Mutational analysis of a nanobody against an aminomethyltransferase folate-binding domain-containing protein

The target was an aminomethyltransferase folate-binding domain-containing protein from Alphaproteobacteria.

Target sequence: MDFVKRDPPRRFTVGAAGQIELSDCGTVRLDADEQVTFHSVSGGTETAFDVTRKSFGYYASNSLNGTLPRQGLRPALCRNEAHGLLYMLFVEKGKEADYAAYLDAEGMVHLGWLDAINAMRFPAQKP

Starting nanobody, numbered sequentially: EVQLVESGGGLVQAGGSLRLSCVASGITEGLKVMAWYRQPPGNERDWVATISPRVILYADSVKGRFTVSRDNAKNTLYLQMNSLEPEDTATYYCWDDERRIWGQGTLVTVSS

The two are predicted to dock like this:
């Protein structure tokens, strides 16, 4: 695994009103079967999730209805109504009001919690 | 200055209903993102419900039983609580997300 740090970070703006500044801190390069953990501590509460490189691509996170919720994160699906783009956001337990405020500010709607979607049911292939 | 005052708590039998109110005073722009939290005796404060102009969210434990609503003309947030269970016993707090302020709380006790 390689981390190509950008020092100083590149700053840039995003968001519906262009008022959100981000810092681009670098790039993580993963080989097959390598994993990194993204970790945060806020107010004494820890949250984490893993990204794992595979030969077919990535596990983008831990299991949505198993490990991810146990690590303090709830996966939401939302849509930006101006462009129709879909986003998966991990919402920290107890910060649902902050999440709703973000959706309002960005013109997004909450489509559902991905950990609450029971096994997806697809129509049986016709005989 | 902005203050949140909850009311409507009390003692209720399991299966009963109760309606909580949170009146926001000192607000000139109206309510935006508001939430209800609760703190069971001896436990941490847990999220219950959130309401904004575009979004309504409920904790799984109350979904289908509780309804959050608001009256912008009165700067008042409501929580209608139906089918109450002993596990719903807690002090209920109103939260204004933009202003980062709590109300003083109102006690709800659900007896068997």
């Amino acid at each position: 695994m390689d981390f190509v740090k950008r020092d100083p970070p590149r700053r840039f703006t995003v968001g519906a009103a262009g008022q959100i500044e981000l810092s681009d801190c670098g790039t993580v390069r993963l080989d097959a079967d390598e994993q990194v953990t993204f970790h945060s501590v806020s107010g004494g509460t820890e949250t984490a999730f893993d990204v794992t490189r595979k030969s077919f691509g990535y596990y983008a996170s831990n299991s949505l209805n198993g490990t991810l919720p146990r690590q303090g994160l709830r996966p939401a699906l939302c849509r930006n109504e101006a462009h129709g783009l879909l986003y998966m956001l991990f919402v920290e337990k107890g910060k649902e009001a902050d999440y709703a405020a973000y959706l309002d500010a960005e013109g997004m709607v909450h489509l559902g919690w991905l950990d609450a979607i029971n096994a997806m049911r697809f129509p049986a292939q016709k005989p | 200055e902005v203050q949140l005052v909850e009311s409507g708590g009390g003692l209720v039998q399991a299966g009963g209903s109760l309606r909580l109110s949170c009146v926001a005073s000192g607000i000139t722009e109206g309510l935006k993102v508001m939430a209800w939290y609760r703190q069971p005796p001896g436990n941490e404060r847990d999220w219950v419900a959130t309401i904004s102009p575009r979004v309504i969210l409920y904790a799984d434990s109350v979904k289908g039983r509780f309804t959050v609503s608001r009256d912008n003309a009165k700067n008042t947030l409501y929580l209608q609580m139906n089918s109450l269970e002993p596990e719903d016993t807690a002090t209920y707090y109103c939260w204004d997300d933009e202003r980062r302020i709590w109300g003083q709380g109102t006690l709800v006790t659900v007896s068997s």

All structures and binding effects described here came from computation rather than measurement.

Step 1 introduced P53R into CDR2 of the nanobody, where proline only grazed target D104. Predicted binding was improved, and the variant became the baseline. R53 formed a hydrogen bond to D104 through its backbone, probably because arginine has the amide hydrogen that proline lacks.

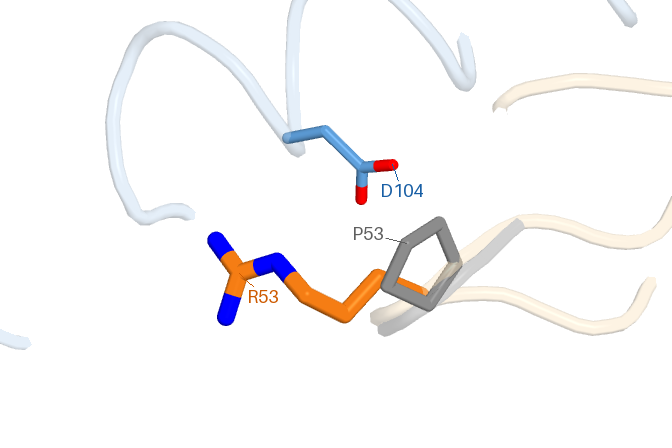
P53R beside target D104, with the old side chain gray, the new one orange and target residues blue. Each close-up shows one of several predicted models, with close polar atoms joined by dashes; only those that persist from model to model count as bonds in the text.

Step 2 tested T50E, replacing a CDR2 threonine that rested against target A97. The variant underperformed the baseline in silico by a wide margin and was discarded. E50 contacted target E96 and hydrogen-bonded to the A97 backbone, while nanobody L57 lost contact with target W113. Placing one carboxylate beside another may have cost more than the new bond returned.

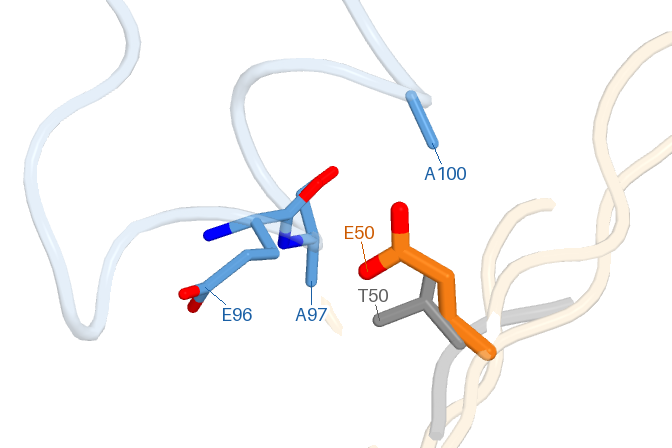
T50E with target E96, A97 and A100.

In step 3, V33Y changed a CDR1 valine that lay against target A97 and A101. The mutation was computed to be highly unfavorable and was dropped. No reliable binding arrangement emerged, suggesting that the ring was too large for the space beside these helical alanines.

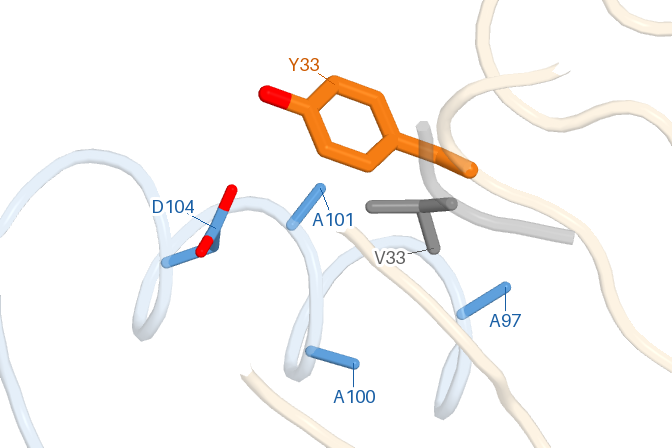
V33Y with target A97, A100, A101 and D104.

Step 4 made D97N in CDR3, where the aspartate touched target A97 and D98, close to the latter's negative charge. The mutation was predicted to improve binding and was carried forward. N97 kept both contacts and added a hydrogen bond to D98. The neutral amide presumably relieved repulsion while supplying a donor of nearly the same shape.

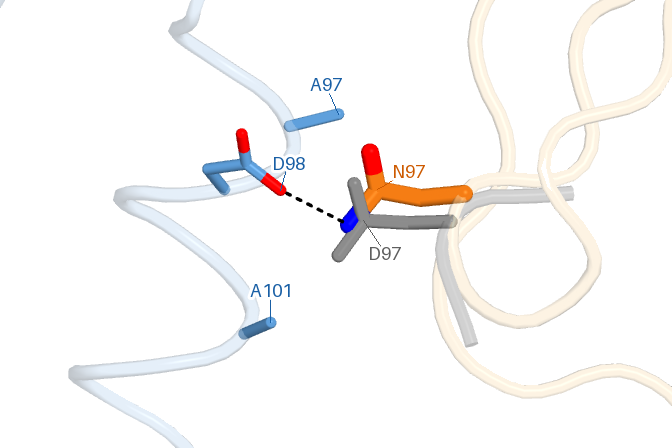
D97N with target A97, D98 and A101.

Step 5 applied V33T to the valine facing target A97 and A101. Predicted binding was essentially unchanged, and valine stayed. Threonine touched the same alanines, so its similar size and branching seemed to matter more than its added polarity.

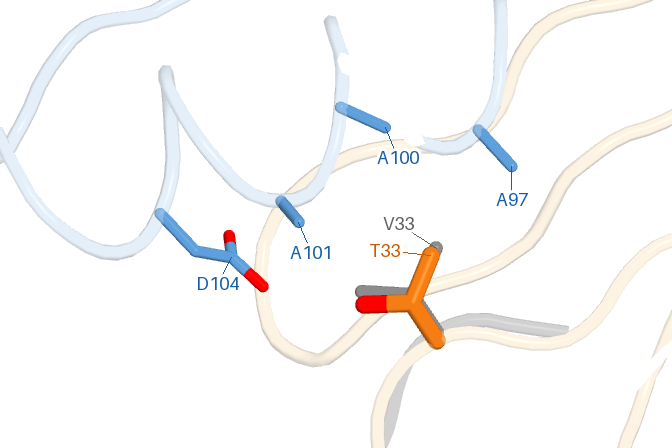
V33T with target A97, A100, A101 and D104.

Step 6 combined T50Y, S52W, R53Y and V55I in CDR2. On the target, T50 had touched A97, S52 and R53 had hydrogen-bonded to D104, and V55 had met A100 and L103. By the model, the variant was far less likely to bind, and it was rejected. It could not be placed on the target with confidence. The aromatic rings may have crowded the helix, although no single mutation could be blamed.

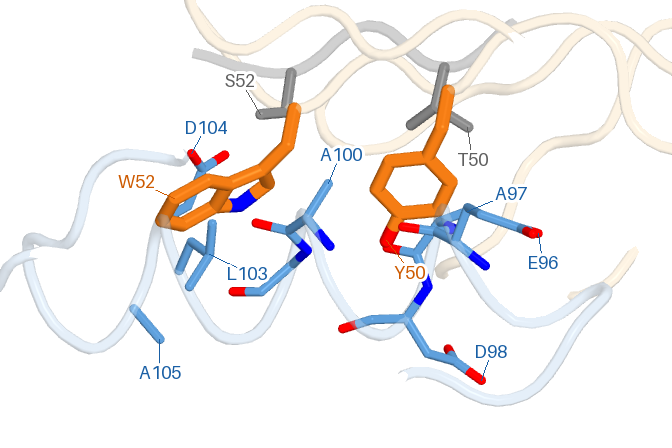
T50Y and S52W, superposed on the baseline pose, with target E96, A97, D98, A100, A101, L103, D104 and A105.

Step 7 brought together T28S, V33T, R53K and E98G. Nanobody T28 and E98 had no persistent target contacts, V33 touched target A97 and A101, and R53 bonded to D104. The variant performed on a par with the baseline in silico and was not adopted. S28 and G98 remained unengaged, and T33 preserved the alanine contacts. K53 kept the bond from its own backbone, though not the one R53 made to the D104 backbone, consistent with the main chain doing the important work here.

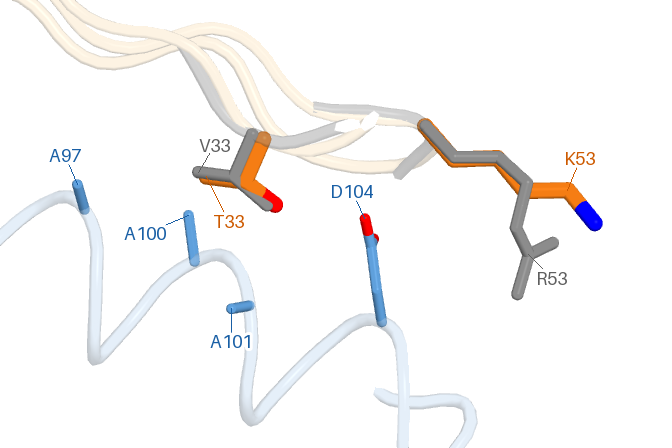
V33T and R53K with target A97, A100, A101 and D104.

In step 8, R100N replaced a CDR3 arginine that formed a salt bridge with target D98. Predicted binding was reduced, so arginine was retained. N100 made no lasting contact, and nanobody Y37 lost its hydrogen bond to the backbone of target G94. Asparagine apparently lacked the reach and charge to engage the aspartate.

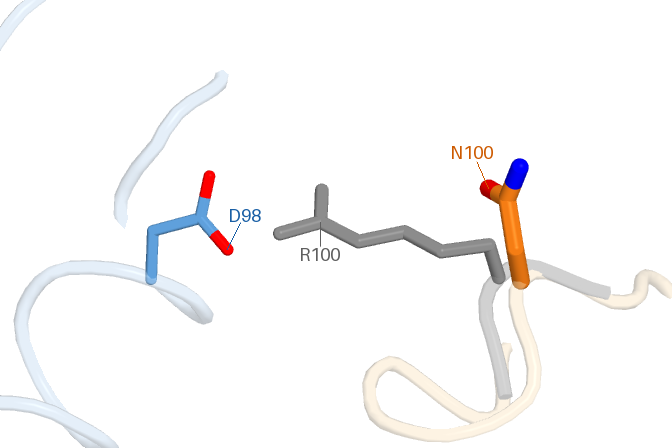
R100N with target D98.

Step 9 examined S52D, at the CDR2 serine that hydrogen-bonded to target D104. The mutation was predicted to impair binding severely and was set aside. The model found no dependable complex, plausibly because D52 would put a negative charge directly against D104.

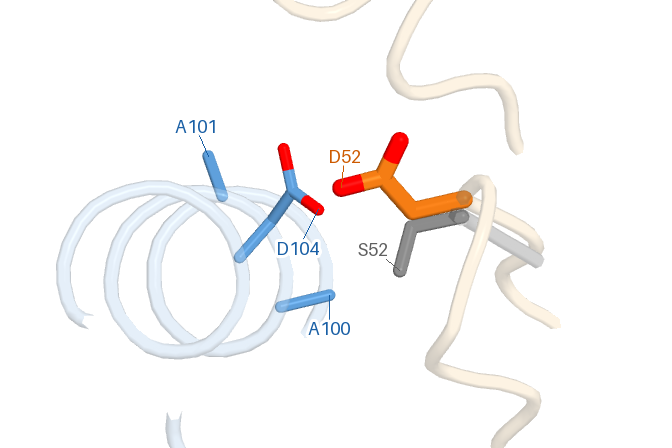
S52D with target A100, A101 and D104.

Step 10 paired E29D and A35G in CDR1 with T50I and V55N in CDR2. E29 had no stable target contact, A35 brushed target A97, T50 rested against it, and V55 touched A100 and L103. The variant outperformed the baseline in silico and replaced it. D29 and G35 stayed clear of the target, while I50 contacted both E96 and A97. N55 touched target V109 and hydrogen-bonded to the backbone of M108 and H110, in the strand following the helix.

Elsewhere, nanobody V33 gained contact with target A100 and W47 gained a hydrogen bond to target E96, whereas the contacts of nanobody Y37 with G94 and L57 with W113 were lost. An amide suits exposed strand backbone, and isoleucine offers more nonpolar surface without charge. Either could have contributed, but the mutations were not tested separately.

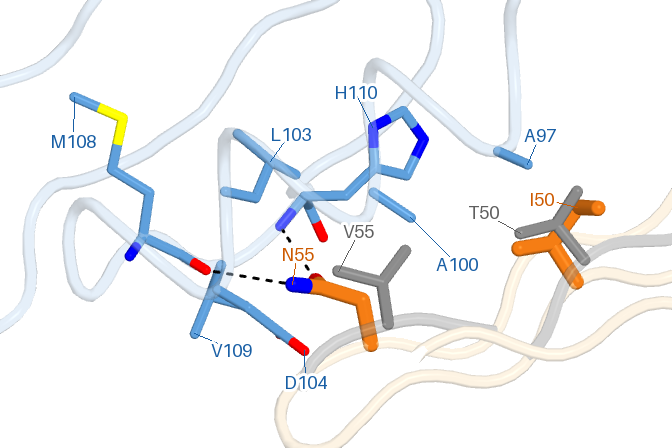
V55N and T50I with target A97, A100, L103, D104, M108, V109 and H110.

In step 11, S52A removed the hydroxyl that bonded to target D104. The mutation was computed to be neutral and was not kept. A52 only skimmed target A100 and D104, implying that the serine's hydrogen bond was dispensable.

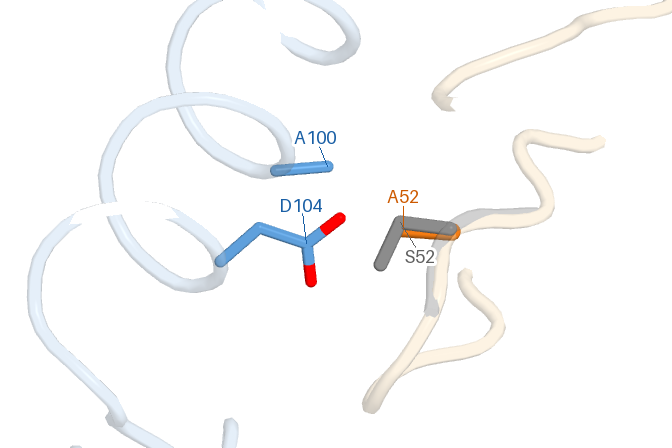
S52A with target A100 and D104.

Step 12 introduced V33M, where valine now touched target A97, A100 and A101. Predicted binding was sharply reduced, and the baseline stood. M33 reached the same alanines, but nanobody N97 lost its contact with target A97 and its hydrogen bond to D98. The longer side chain may have displaced CDR3, in keeping with the limited room suggested by tyrosine.

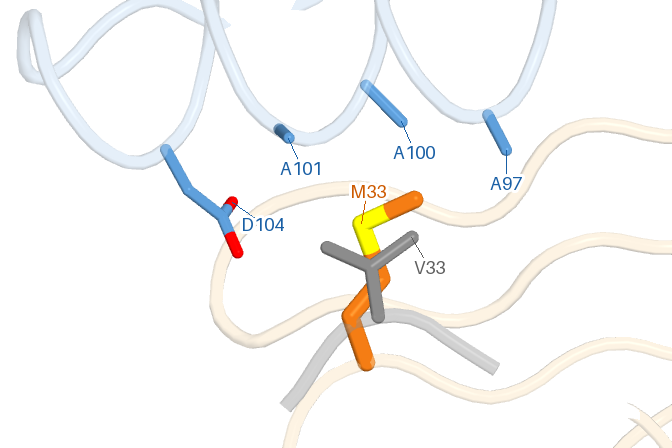
V33M with target A97, A100, A101 and D104.

Step 13 tested R54F in CDR2. The arginine lay against target D104 and G107 and bonded to D104 through its backbone. By the model, the variant was about as likely to bind as the baseline, which was retained. F54 reproduced these interactions, suggesting that they did not depend on a positive charge.

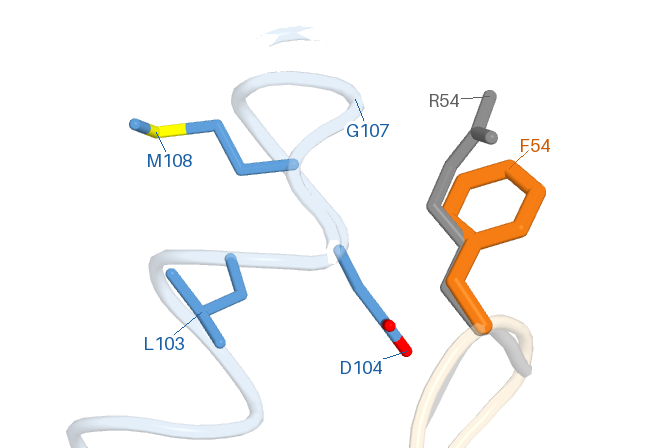
R54F with target L103, D104, G107 and M108.

In step 14, E98K reversed the charge of a CDR3 residue with no sustained target contact. Predicted binding was unchanged, and the mutation was left out. K98 was likewise unengaged, probably too distant for its charge to matter.

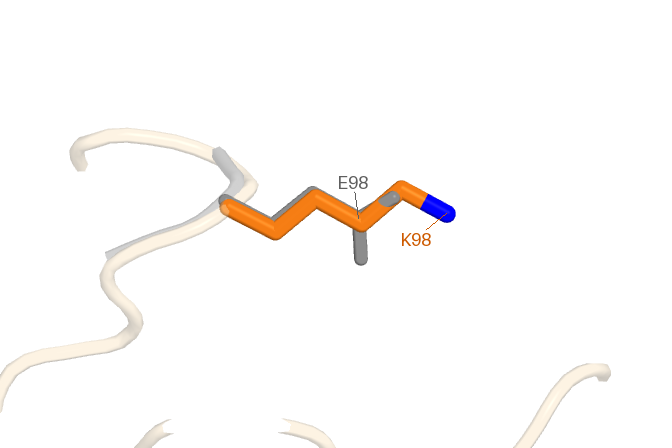
E98K, with no target residue near enough to be drawn.

Step 15 combined V33I, I50P, S52T and L57F. On the target, V33 had touched A97, A100 and A101, I50 had met E96 and A97, S52 had bonded to D104, and L57 had lain against Y99 and H110. The set was computed to be strongly unfavorable and was abandoned. No credible bound structure was obtained. Proline could have distorted the strand leading into CDR2, or the larger side chains could have clashed, but the cause was unresolved.

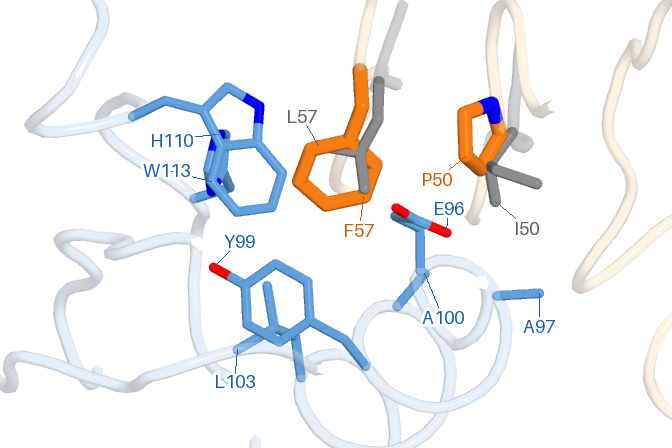
L57F and I50P with target E96, A97, Y99, A100, L103, H110 and W113.

Step 16 made S52G, deleting the side chain that bonded to target D104. The variant matched the baseline in silico, and serine stayed. G52 made only marginal contact with D104, again suggesting that the hydroxyl contributed little.

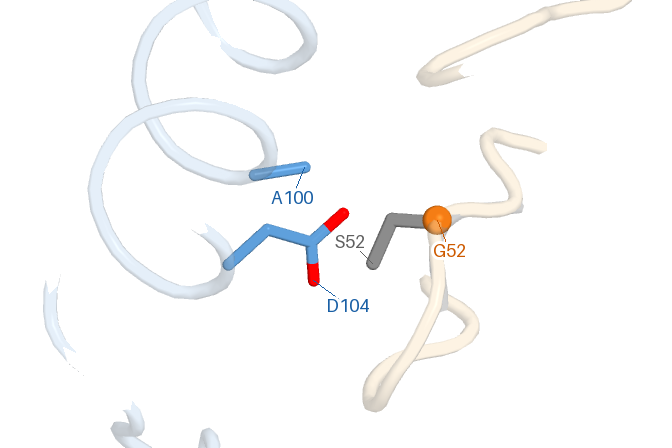
S52G with target A100 and D104.

Step 17 applied S52T to the same partner of target D104. The mutation was predicted to have little effect on binding and was not adopted. T52 rested against target A100 and D104, while nanobody V33 lost contact with A97 and A100, and R53 lost the bond from its backbone to D104. These contacts did not readily explain the neutral result. They came from threonine alone, which was therefore unlikely to account for step 15 by itself.

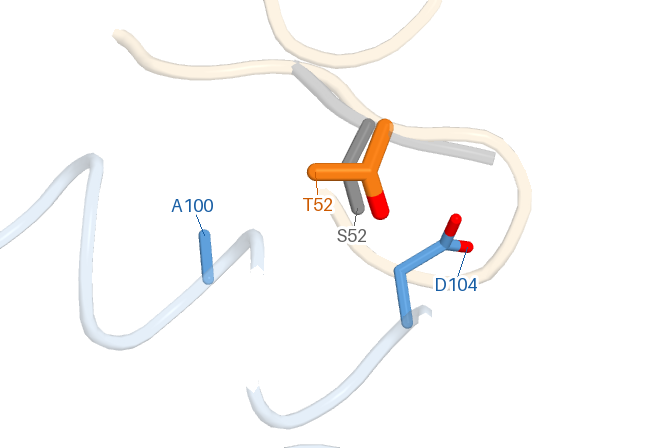
S52T with target A100 and D104.

The best design was that of step 10, carrying E29D, A35G, T50I, P53R, V55N and D97N. It far outperformed the starting nanobody in silico, and its interface was predicted with confidence.

Final sequence: EVQLVESGGGLVQAGGSLRLSCVASGITDGLKVMGWYRQPPGNERDWVAIISRRNILYADSVKGRFTVSRDNAKNTLYLQMNSLEPEDTATYYCWDNERRIWGQGTLVTVSS

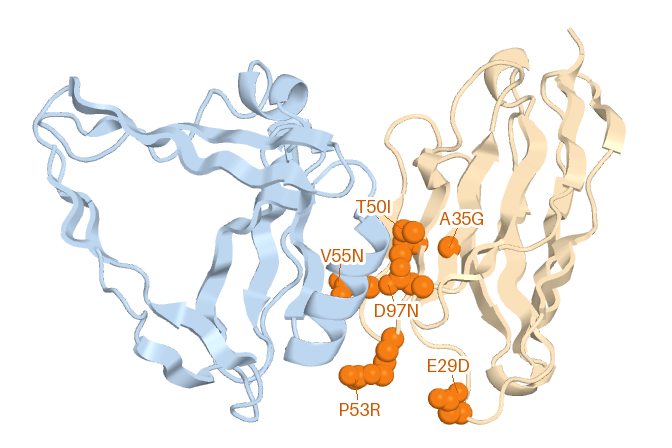
The final complex, with the target pale blue, the nanobody pale orange and side chains differing from the start as orange spheres.

Overall, the predictions favored a binder that fitted closely against the target helix from E96 to D104 and complemented its acidic residues. Target D98 was best served by a neutral amide at nanobody position 97 and arginine at 100. Target D104 accepted backbone hydrogen bonds from positions 53 and 54, which argued against proline at 53 but left some freedom of side chain. Position 52 tolerated the small, uncharged serine, alanine, glycine and threonine, and the helical alanines suited a compact valine or threonine at 33.

The preferred design also had isoleucine at 50 against target E96 and A97, and asparagine at 55 along the M108 to H110 backbone, although these were supported only as part of a group. Nanobody W47 against target E96, L57 against Y99 and H110, and D60 in a salt bridge with R74 completed the interface, but their individual contributions were untested. The predictions disfavored acidic side chains at 50, 52 and 97, each facing a target carboxylate, as well as long or aromatic residues at 33 and loss of the arginine at 100.